# Designing a minibinder against a bacterial DNA specificity domain

The target is a bacterial Type I restriction modification DNA specificity domain-containing protein.

Target sequence: MKISELFSPISEKGYDNLTVLTIVQGVGTQPRESVERRISYDKSNTNTYKRVLENDFILHLRSFEGGLEIANSEGIVSPAYTILRAKEQIIPLFYYAYFRSYWFISNKLRIAVEGIRDGKSINMETFWNIVVPYPPIEEQKHIAEYLLCLDTKLKKAEAILDRLKAIKNGFSQQLFI

Starting binder: MSNPSFSKEVREAFIKILEKILNDTATIEEFEEKAKKFPNGDTMFLFEVLFQYYLKLEKLKKQ

In silico complex, binder last:
């Protein structure tokens, strides 16, 4: 199916009372914690920001090398982003894995890229016409569950390494004091 | 209405490789074999995602 058959473009502005979100590559959205206090005078500038809901997808037309990101909660993001909201039943984690994959970026998203060198950007008409898989919901769910198992294994391994680094640093400080 | 699905053979290969990654028994040769067997289309998405998890986990083992 085309992306336009599964997702709608969303441009909902005037929600400057919602939390401003920052986009973290490979993670999705996060609240802009300390920056929100320094940007409080900029809240008058957030009326042009676009509302996102949980499980919306987010594309930057000129910063697309990492694929699409996912909104982890309701909030507002820069108007520079294109917001995709599912209009068919989909499993969000399946499509997040797909939109983040090197396969999608290199073989599908690349077709929509225009310009050369530092002038590259996404042509949105071409983007909406990209054909993506739409397997049965049960297949989407099973694939997403399997990938979640791998992500959990990776997160546990990363956490163990971080703890070992902290222990090593503590011993080093003791030895040199 | 036409919902493309992954074949039984593809799903079985995906699960088998995934289990090897979870058990730390996967090898690079298994991904090369699948690239030859399923060279085109969105099927490659599945094996490329598995390969990226494999690479990340292998990188952590070197630390």
């Amino acid at each position: 199916m085309k992306i336009s058959e599964l997702f709608s473009p969303i441009s909902e502005k005037g929600y400057d009372n919602l939390t401003v979100l920052t986009i973290v590559q490979g993670v999705g959205t996060q609240p802009r914690e300390s920056v929100e206090r320094r940007i409080s005078y900029d809240k008058s500038n957030t009326n042009t920001y676009k509302r996102v809901l949980e499980n919306d997808f987010i594309l930057h037309l000129r910063s697309f090398e990492g694929g699409l990101e996912i909104a982890n909660s309701e909030g507002i993001v820069s108007p520079a982003y294109t917001i995709l909201r599912a209009k068919e039943q989909i499993i969000p984690l399946f499509y997040y894995a797909y939109f983040r994959s090197y396969w999608f970026i290199s073989n599908k998203l690349r077709i929509a890229v225009e310009g050369i060198r530092d002038g590259k950007s996404i042509n949105m008409e071409t983007f909406w016409n990209i054909v993506v898989p739409y397997p049965p919901i049960e297949e989407q769910k099973h694939i997403a569950e399997y990938l979640l198992c791998l992500d959990t294994k990776l997160k546990k391994a990363e956490a163990i390494l971080d703890r070992l680094k902290a222990i090593k640093n503590g011993f080093s400080q003791q030895l040199f004091i | 209405m036409s919902n493309p699905s992954f074949s039984k053979e593809v799903r079985e290969a995906f699960i088998k490789i995934l289990e090897k990654i979870l058990n730390d028994t996967a090898t690079i040769e298994e991904f090369e074999e699948k690239a030859k067997k399923f060279p085109n289309g969105d099927t490659m998405f599945l094996f490329e995602v598995l390969f990226q998890y494999y690479l990340k986990l292998e990188k952590l083992k070197k630390q």

Structures and effects alike were computed from models of the interface; nothing here was measured in an experiment.

## 1. Phe6→Leu + Phe14→Tyr + Leu60→Ile

Mutating Phe6 in the binder's N-terminal loop, Phe14 in helix 1 and Leu60 in helix 3 gave a mutant less likely to bind than the reference, here the starting design, by the model. The reference stayed. Phe6 had rested on the target's Ile143, whereas Leu6 met Glu139 instead. Tyr14 kept Tyr146 but exchanged Leu147 for Ile143, and Ile60 held Ala157 and Glu158 while adding Leu161. Binder residues Phe45 and Val49 lost contact with Ala97 and Leu147. A likely factor is the smaller, non-aromatic side chain at position 6, though the mutations were not separated.

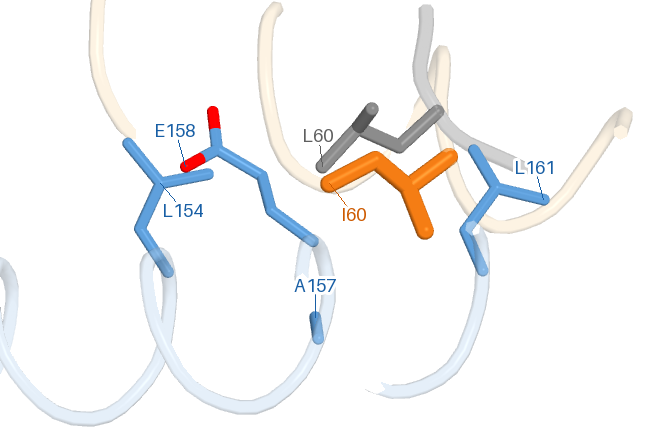
Leu60→Ile, with the old side chain in gray, the new one in orange and the target's Leu154, Ala157, Glu158 and Leu161 in blue. Dashes in these pictures mark polar contacts in a single prediction; the description keeps to bonds found in a majority of the models.

## 2. Ile15→Met + Ile21→Thr + Leu57→Trp

With two changes in helix 1 and one in helix 3, this mutant was also less likely to bind, by the model, and the reference was kept. Met15 still touched the target's Tyr146, and Thr21 still touched Leu150. Trp57 stayed against Lys153 but traded Leu154 for Ala157. Elsewhere, Phe14 let go of Leu147, Leu22 no longer packed against Lys153, and binder Asp24 lost its salt bridge with that same lysine. Losing this pairing of opposite charges may have cost the most, but which mutation disturbed it is unclear.

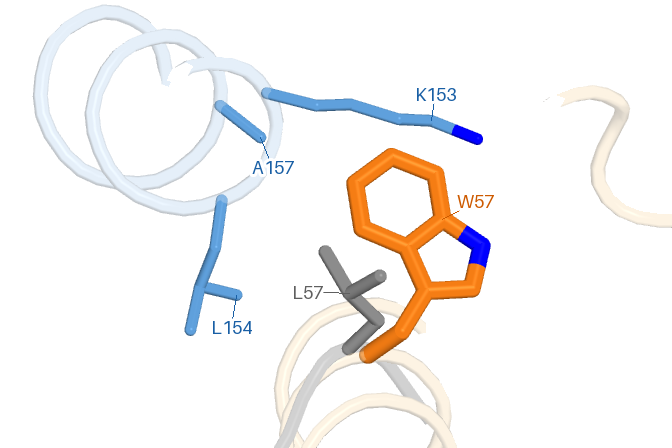
Leu57→Trp beside the target's Lys153, Leu154 and Ala157.

## 3. Gln52→Met + Lys56→Asn

These two helix 3 mutations made binding much less likely, by the model, so the reference did not change. In the reference, Gln52 had no lasting contact with the target, while Lys56 lay against Leu154. The model could not settle on a way for the mutant to dock, so there are no new contacts to read. The old ones were too modest to explain so large a fall.

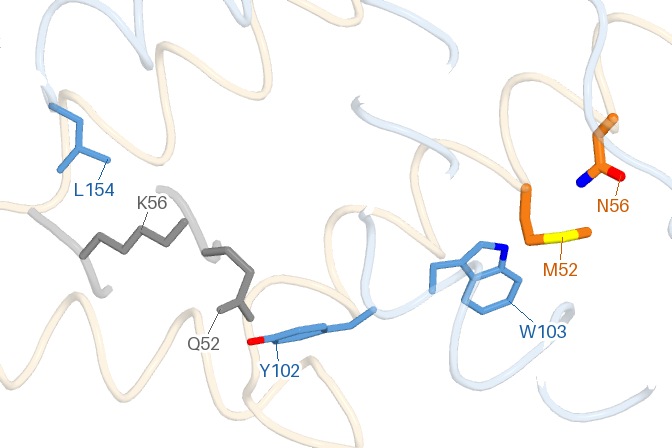
Gln52→Met and Lys56→Asn, with the mutant laid onto the earlier pose, near the target's Tyr102, Trp103 and Leu154.

## 4. Ser5→Tyr + Ile15→Arg

Combining a loop mutation with one in helix 1 produced a mutant more likely to bind, by the model, and it became the new reference. Ser5 had only grazed the target's Pro135, Pro136 and Glu139. Tyr5 packed against Pro133 and Pro135, and its backbone formed a hydrogen bond to Glu139. Arg15 kept the contact with Tyr146 that Ile15 had made. The broad aromatic side chain of tyrosine probably suited the prolines better than small serine did, but how much Arg15 contributed cannot be told.

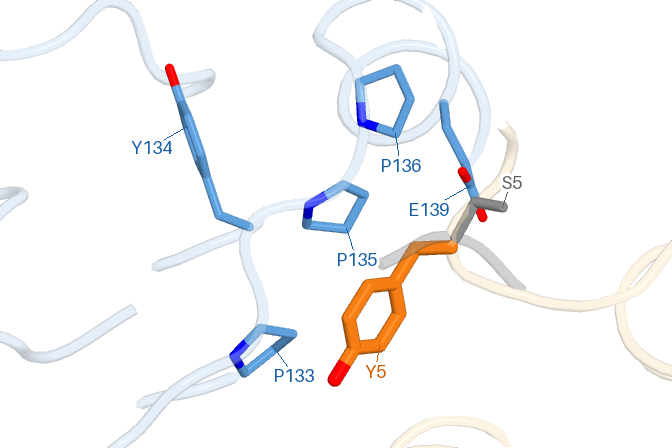
Ser5→Tyr beside the target's Pro133, Tyr134, Pro135, Pro136 and Glu139.

## 5. Gly41→Ile + Lys56→Met + Leu60→Arg

Changing Gly41, in the loop before helix 3, along with two residues in that helix left the mutant much less likely to bind, by the model. The reference stood. Gly41 had brushed the target's Trp103, Lys56 had lain on Leu154, and Leu60 had packed against Ala157 and Glu158. No dependable docked arrangement emerged for the mutant. Arg60 could in principle attract Glu158, but its charge was probably a poor match for nonpolar Ala157. The other two mutations may share the blame.

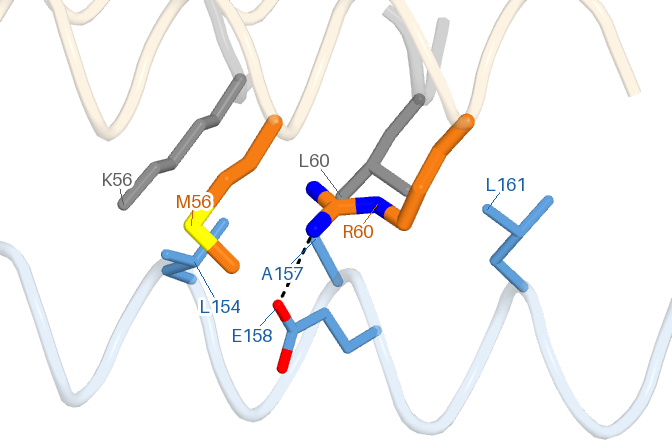
Leu60→Arg and Lys56→Met near the target's Leu154, Ala157, Glu158 and Leu161.

## 6. Leu18→Ala + Asp42→Glu + Thr43→Gly

This mutant, altered once in helix 1 and twice in helix 3, was more likely to bind, by the model, and replaced the reference. Ala18 kept the target's Tyr146 but gave up Leu150. Glu42 retained the hydrogen bonds to Tyr98 and Trp103 and the contact with Pro133, adding packing on Tyr98 and a salt bridge with Lys108. Position 43 had no steady contact before or after. Elsewhere, Phe6 reached Phe94, Phe14 reached Ile143, and Glu19 hydrogen-bonded to Tyr146, while Val49 lost Leu147. The acid's pairing with Lys108 may have helped, but the gain belongs to the combination.

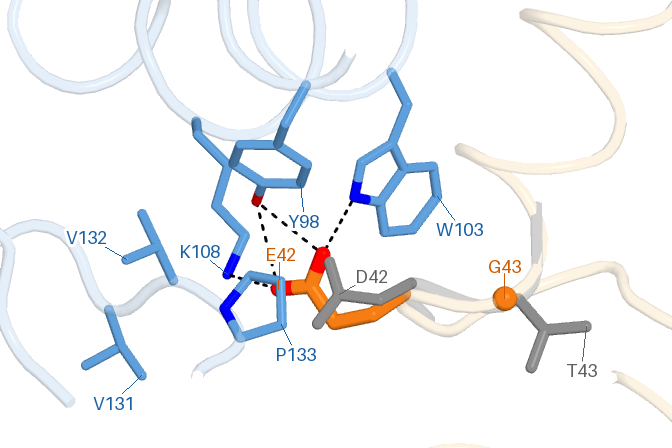
Asp42→Glu and Thr43→Gly near the target's Tyr98, Trp103, Lys108, Val131, Val132 and Pro133.

## 7. Pro4→Gly + Val49→Thr + Lys56→Arg

One loop mutation and two in helix 3 made binding much less likely, by the model, leaving the reference in place. Pro4 had skimmed the target's Pro136 and Glu139. Val49 had sat close to Ala97, Ser101 and Leu147 without firm contact, and Lys56 had lain on Leu154. The mutant gave no reliable docked structure. Thr49 is more polar than valine and may have fitted poorly beside Ala97 and Leu147, but Pro4→Gly could equally be responsible. Lys56→Arg at least preserved the positive charge.

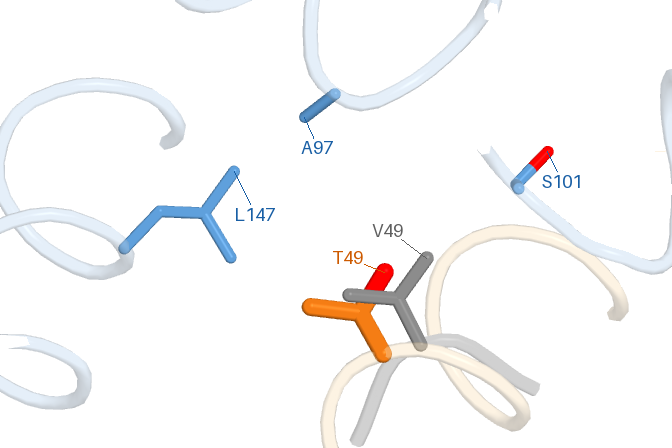
Val49→Thr beside the target's Ala97, Ser101 and Leu147.

## 8. Asn3→Leu + Tyr5→Phe + Phe6→Ile

Three neighboring mutations in the N-terminal loop yielded a mutant much less likely to bind, by the model, and the reference was retained. Asn3 had made only glancing contact with the target's Pro136. Tyr5 had covered Pro133 and Pro135, Phe6 had packed against Phe94 and Ile143, and the backbones of both had hydrogen-bonded to Glu139. The model found no trustworthy placement for the mutant. Tyr5→Phe removed only a hydroxyl, so the loss of the aromatic ring at position 6 is the likelier problem, though this was not tested alone.

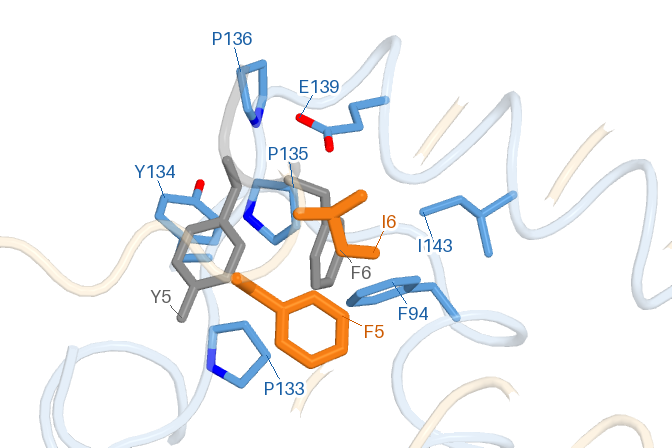
Tyr5→Phe and Phe6→Ile, with the mutant laid onto the earlier pose, near the target's Phe94, Pro133, Tyr134, Pro135, Pro136, Glu139 and Ile143.

## 9. Pro4→Phe + Arg15→Ile + Leu46→Trp

With mutations in the loop, helix 1 and helix 3, this mutant was much less likely to bind, by the model; the reference remained. The binder shifted on the target. Phe4 found no steady partner, Ile15 kept Tyr146, and Trp46 touched Tyr146 as well as Ile143, which Leu46 had already contacted. Phe6 moved onto Pro133 and Pro135, and Arg11 formed a salt bridge with Glu139. In exchange, Tyr5 lost Pro135, and the backbone hydrogen bonds from Tyr5 and Phe6 to Glu139 disappeared. Bulky Trp46 may have forced the shift, but the trial does not prove it.

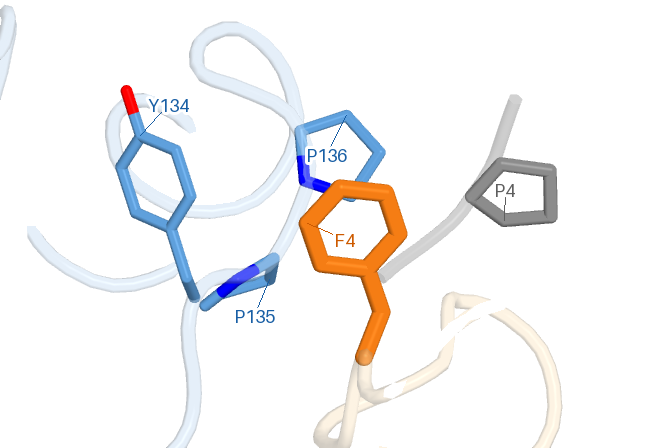
Pro4→Phe, with the old binder laid onto the new pose, near the target's Tyr134, Pro135 and Pro136.

## 10. Arg11→Lys + Gly41→Leu + Glu48→Tyr

Mutating helix 1, the loop before helix 3 and helix 3 itself made binding much less likely, by the model, so the reference was unchanged. Lys11 still packed against the target's Glu139 and gained a salt bridge with it. Leu41 packed on Trp103, and Phe6 picked up Pro135. Tyr48 held Tyr102 but lost both its packing on Trp103 and the hydrogen bond that Glu48 had made to that residue's backbone. Glu42 also lost its hydrogen bonds to Tyr98 and Trp103 and its packing on Tyr98. Losing the polar link at position 48 probably hurt, despite the gains.

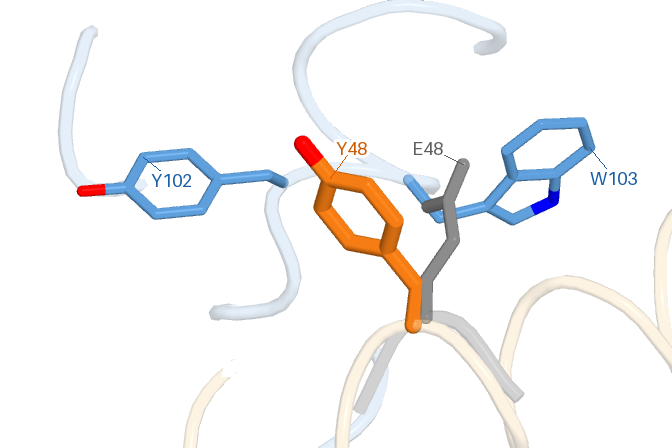
Glu48→Tyr beside the target's Tyr102 and Trp103.

## 11. Tyr53→Phe + Lys56→Arg

These two helix 3 mutations left the mutant about as likely to bind as the reference, by the model, and the reference was not replaced. Phe53 stayed packed against the target's Leu150, Asp151 and Leu154, but the hydrogen bond to Asp151 went with the tyrosine hydroxyl. Arg56 kept Leu154 and added a salt bridge with Glu158. That new pairing of opposite charges may have offset the lost hydrogen bond.

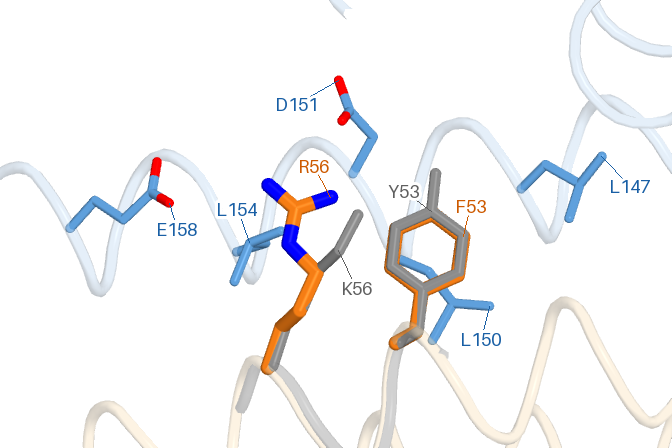
Tyr53→Phe and Lys56→Arg near the target's Leu147, Leu150, Asp151, Leu154 and Glu158.

## 12. Arg15→Glu + Glu42→Asp + Met44→Ala

One mutation in helix 1 and two in helix 3 brought little change: the mutant was about equally likely to bind, by the model, and the reference held. Glu15 kept the target's Tyr146 while packing against and hydrogen-bonding to His142. Asp42 retained only Pro133, losing its predecessor's links to Tyr98, Trp103 and Lys108. Ala44 no longer reached Trp103. The new contacts at position 15 perhaps made up for the losses in helix 3.

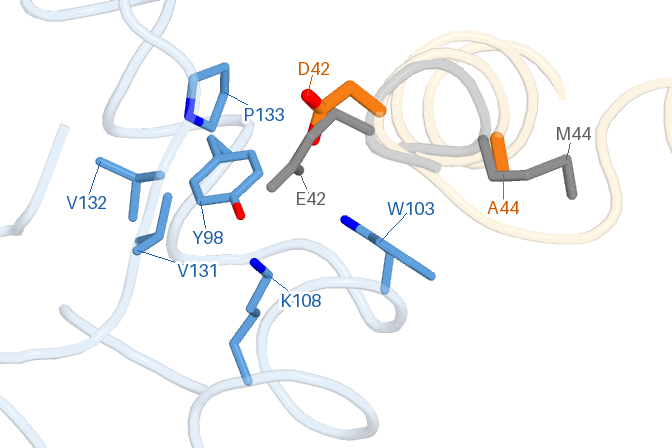
Glu42→Asp and Met44→Ala near the target's Tyr98, Trp103, Lys108, Val131, Val132 and Pro133.

## 13. Tyr5→Ile + Phe45→Arg

Pairing a loop mutation with one in helix 3 made the mutant much less likely to bind, by the model, and the reference stayed. Tyr5 had covered the target's Pro133 and Pro135, with its backbone bonded to Glu139. Phe45 had packed among Phe94, Ala97, Tyr98, Ser101 and Trp103. No convincing docked pose came out for the mutant. Putting a charged arginine into this largely nonpolar, aromatic setting is a plausible cause, although Tyr5→Ile may have contributed.

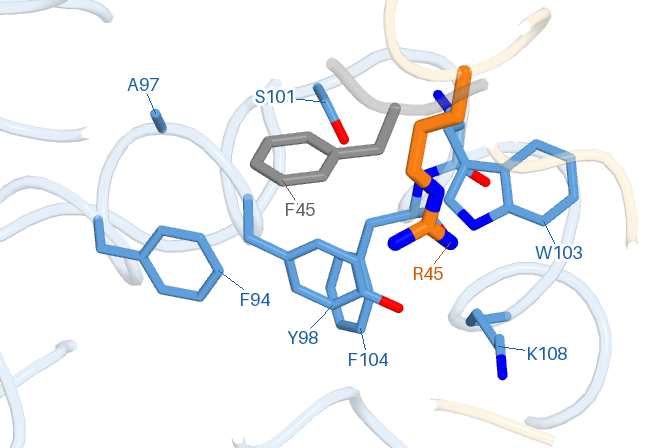
Phe45→Arg, with the mutant laid onto the earlier pose, near the target's Phe94, Ala97, Tyr98, Ser101, Trp103, Phe104 and Lys108.

## 14. Phe14→Lys + Leu22→Met + Leu57→Val

Two mutations in helix 1 and one in helix 3 resulted in a mutant much less likely to bind, by the model, so the reference carried on. Phe14 had packed against the target's Ile143 and Tyr146. Leu22 had lain on Cys149, Leu150 and Lys153, with its backbone hydrogen-bonded to Lys153, and Leu57 had touched Lys153 and Leu154. The mutant's docking could not be predicted with confidence. Lys14 probably did most harm by setting a charge against Ile143, but the trial cannot single it out.

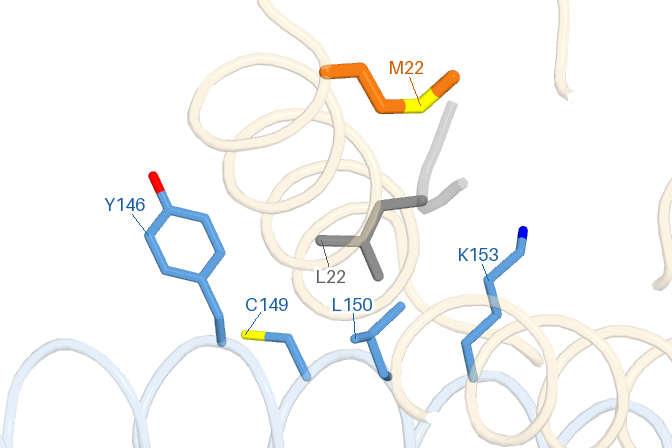
Leu22→Met, with the mutant laid onto the earlier pose, near the target's Tyr146, Cys149, Leu150 and Lys153.

## 15. Tyr5→Ser + Glu42→Lys + Glu48→Gln

Changing one loop residue and two acids in helix 3 made binding much less likely, by the model; the reference was kept. Tyr5 had packed on the target's prolines. Glu42 had hydrogen-bonded to Tyr98 and Trp103 and paired with Lys108, while Glu48 had bonded to the backbone of Trp103. The model reached no firm answer on how the mutant would dock. Lys42 would bring a positive charge toward Lys108, so repulsion is a reasonable suspect alongside the other two losses.

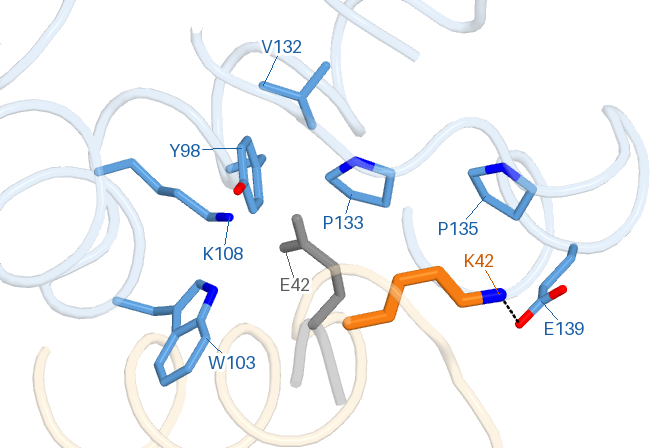
Glu42→Lys near the target's Tyr98, Trp103, Lys108, Val132, Pro133, Pro135 and Glu139.

## 16. Asn3→Phe + Phe6→Ser

This pair of loop mutations left the mutant much less likely to bind, by the model, and the reference prevailed. Phe3 gained packing on the target's Pro133 and Pro135. Ser6, however, merely grazed Glu139, giving up Phe94, Ile143 and its backbone hydrogen bond. Tyr5 lost its own backbone bond to Glu139, and Glu42 lost Tyr98. Serine was probably too small and polar to replace phenylalanine, and the new aromatic at position 3 did not compensate.

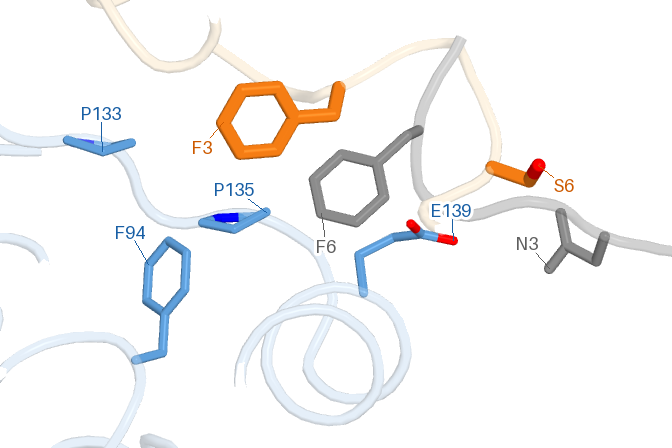
Phe6→Ser and Asn3→Phe, with the old binder laid onto the new pose, near the target's Phe94, Pro133, Pro135 and Glu139.

## 17. Asn40→Trp + Tyr53→Arg

Mutating the loop before helix 3 and a residue within that helix gave a mutant about as likely to bind, by the model, and the reference was left as it was. Trp40 made no steady contact. Arg53 kept the target's Leu150, lost Leu154, and formed a salt bridge with Asp151, an attraction between opposite charges that may have replaced tyrosine's hydrogen bond. Phe6 gained Pro135 and Val49 gained Leu147, while Glu42 lost its contacts with Tyr98 and its hydrogen bond to Trp103.

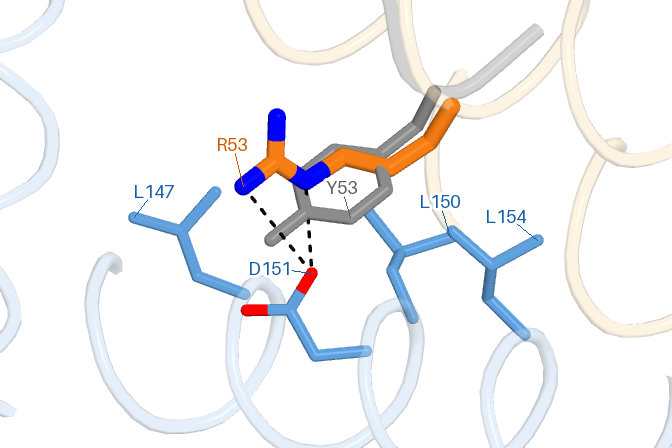
Tyr53→Arg near the target's Leu147, Leu150, Asp151 and Leu154.

## 18. Arg11→Lys + Leu46→Phe

With one mutation in helix 1 and one in helix 3, the mutant was much less likely to bind, by the model, and the reference was unchanged. Lys11 packed against the target's Glu139 and formed a salt bridge with it, Phe46 kept Ile143, and Phe6 gained Pro135. Glu42 lost Tyr98 and its hydrogen bond to Trp103, but the previous mutant had lost these too without a clear penalty. The contacts therefore do not explain the size of this drop.

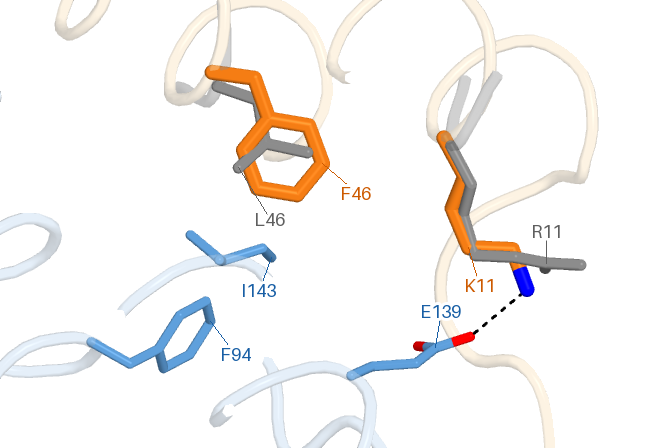
Arg11→Lys and Leu46→Phe near the target's Phe94, Glu139 and Ile143.

## The best design and what this target wants

The best design was the mutant from section 6, carrying Ser5→Tyr, Ile15→Arg, Leu18→Ala, Asp42→Glu and Thr43→Gly. By the model, it was much more likely to bind than the starting design.

Best design: MSNPYFSKEVREAFRKIAEKILNDTATIEEFEEKAKKFPNGEGMFLFEVLFQYYLKLEKLKKQ

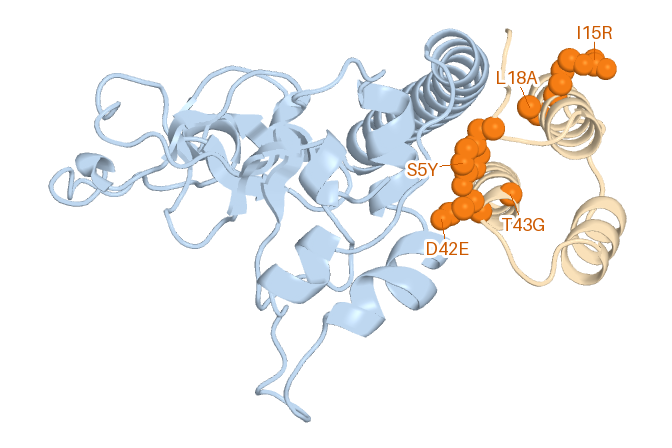
The whole final complex, with the target in pale blue, the binder in pale orange and the side chains that differ from the start as orange spheres.

The predictions favor a binder whose N-terminal loop offers aromatics: tyrosine at position 5 for the target's Pro133 and Pro135, and phenylalanine at position 6 for Phe94 and Ile143. Every replacement tried at these positions in the improved designs came with a large predicted loss, though always alongside other mutations.

In helix 1, they favor an aromatic at position 14 against Ile143 and Tyr146, and leucine at 22 against Cys149 and Leu150. Asp24 pairs well with Lys153. Position 15 is more forgiving, since both arginine and glutamate appeared in good company beside Tyr146.

In helix 3, Phe45 fills a largely nonpolar, aromatic site where arginine looks unwise. Glu48 bonds to Trp103's backbone, and neither tyrosine nor glutamine appeared in a successful replacement. An acid suits position 42, near Lys108; aspartate was tolerated in one combination, whereas lysine is best avoided. Leucines at 46, 57 and 60 are the safest choices on present evidence. Position 53 accepts tyrosine, phenylalanine or arginine, and arginine at 56 was tolerated alongside Phe53.

The predictions therefore advise against charges in nonpolar contacts, positive charge near Lys108, and small or polar substitutes for the loop aromatics. Most mutations were tested together, so these are leads to test singly, not settled rules. New contacts alone were a poor guide: several mutants gained some and still fell well behind.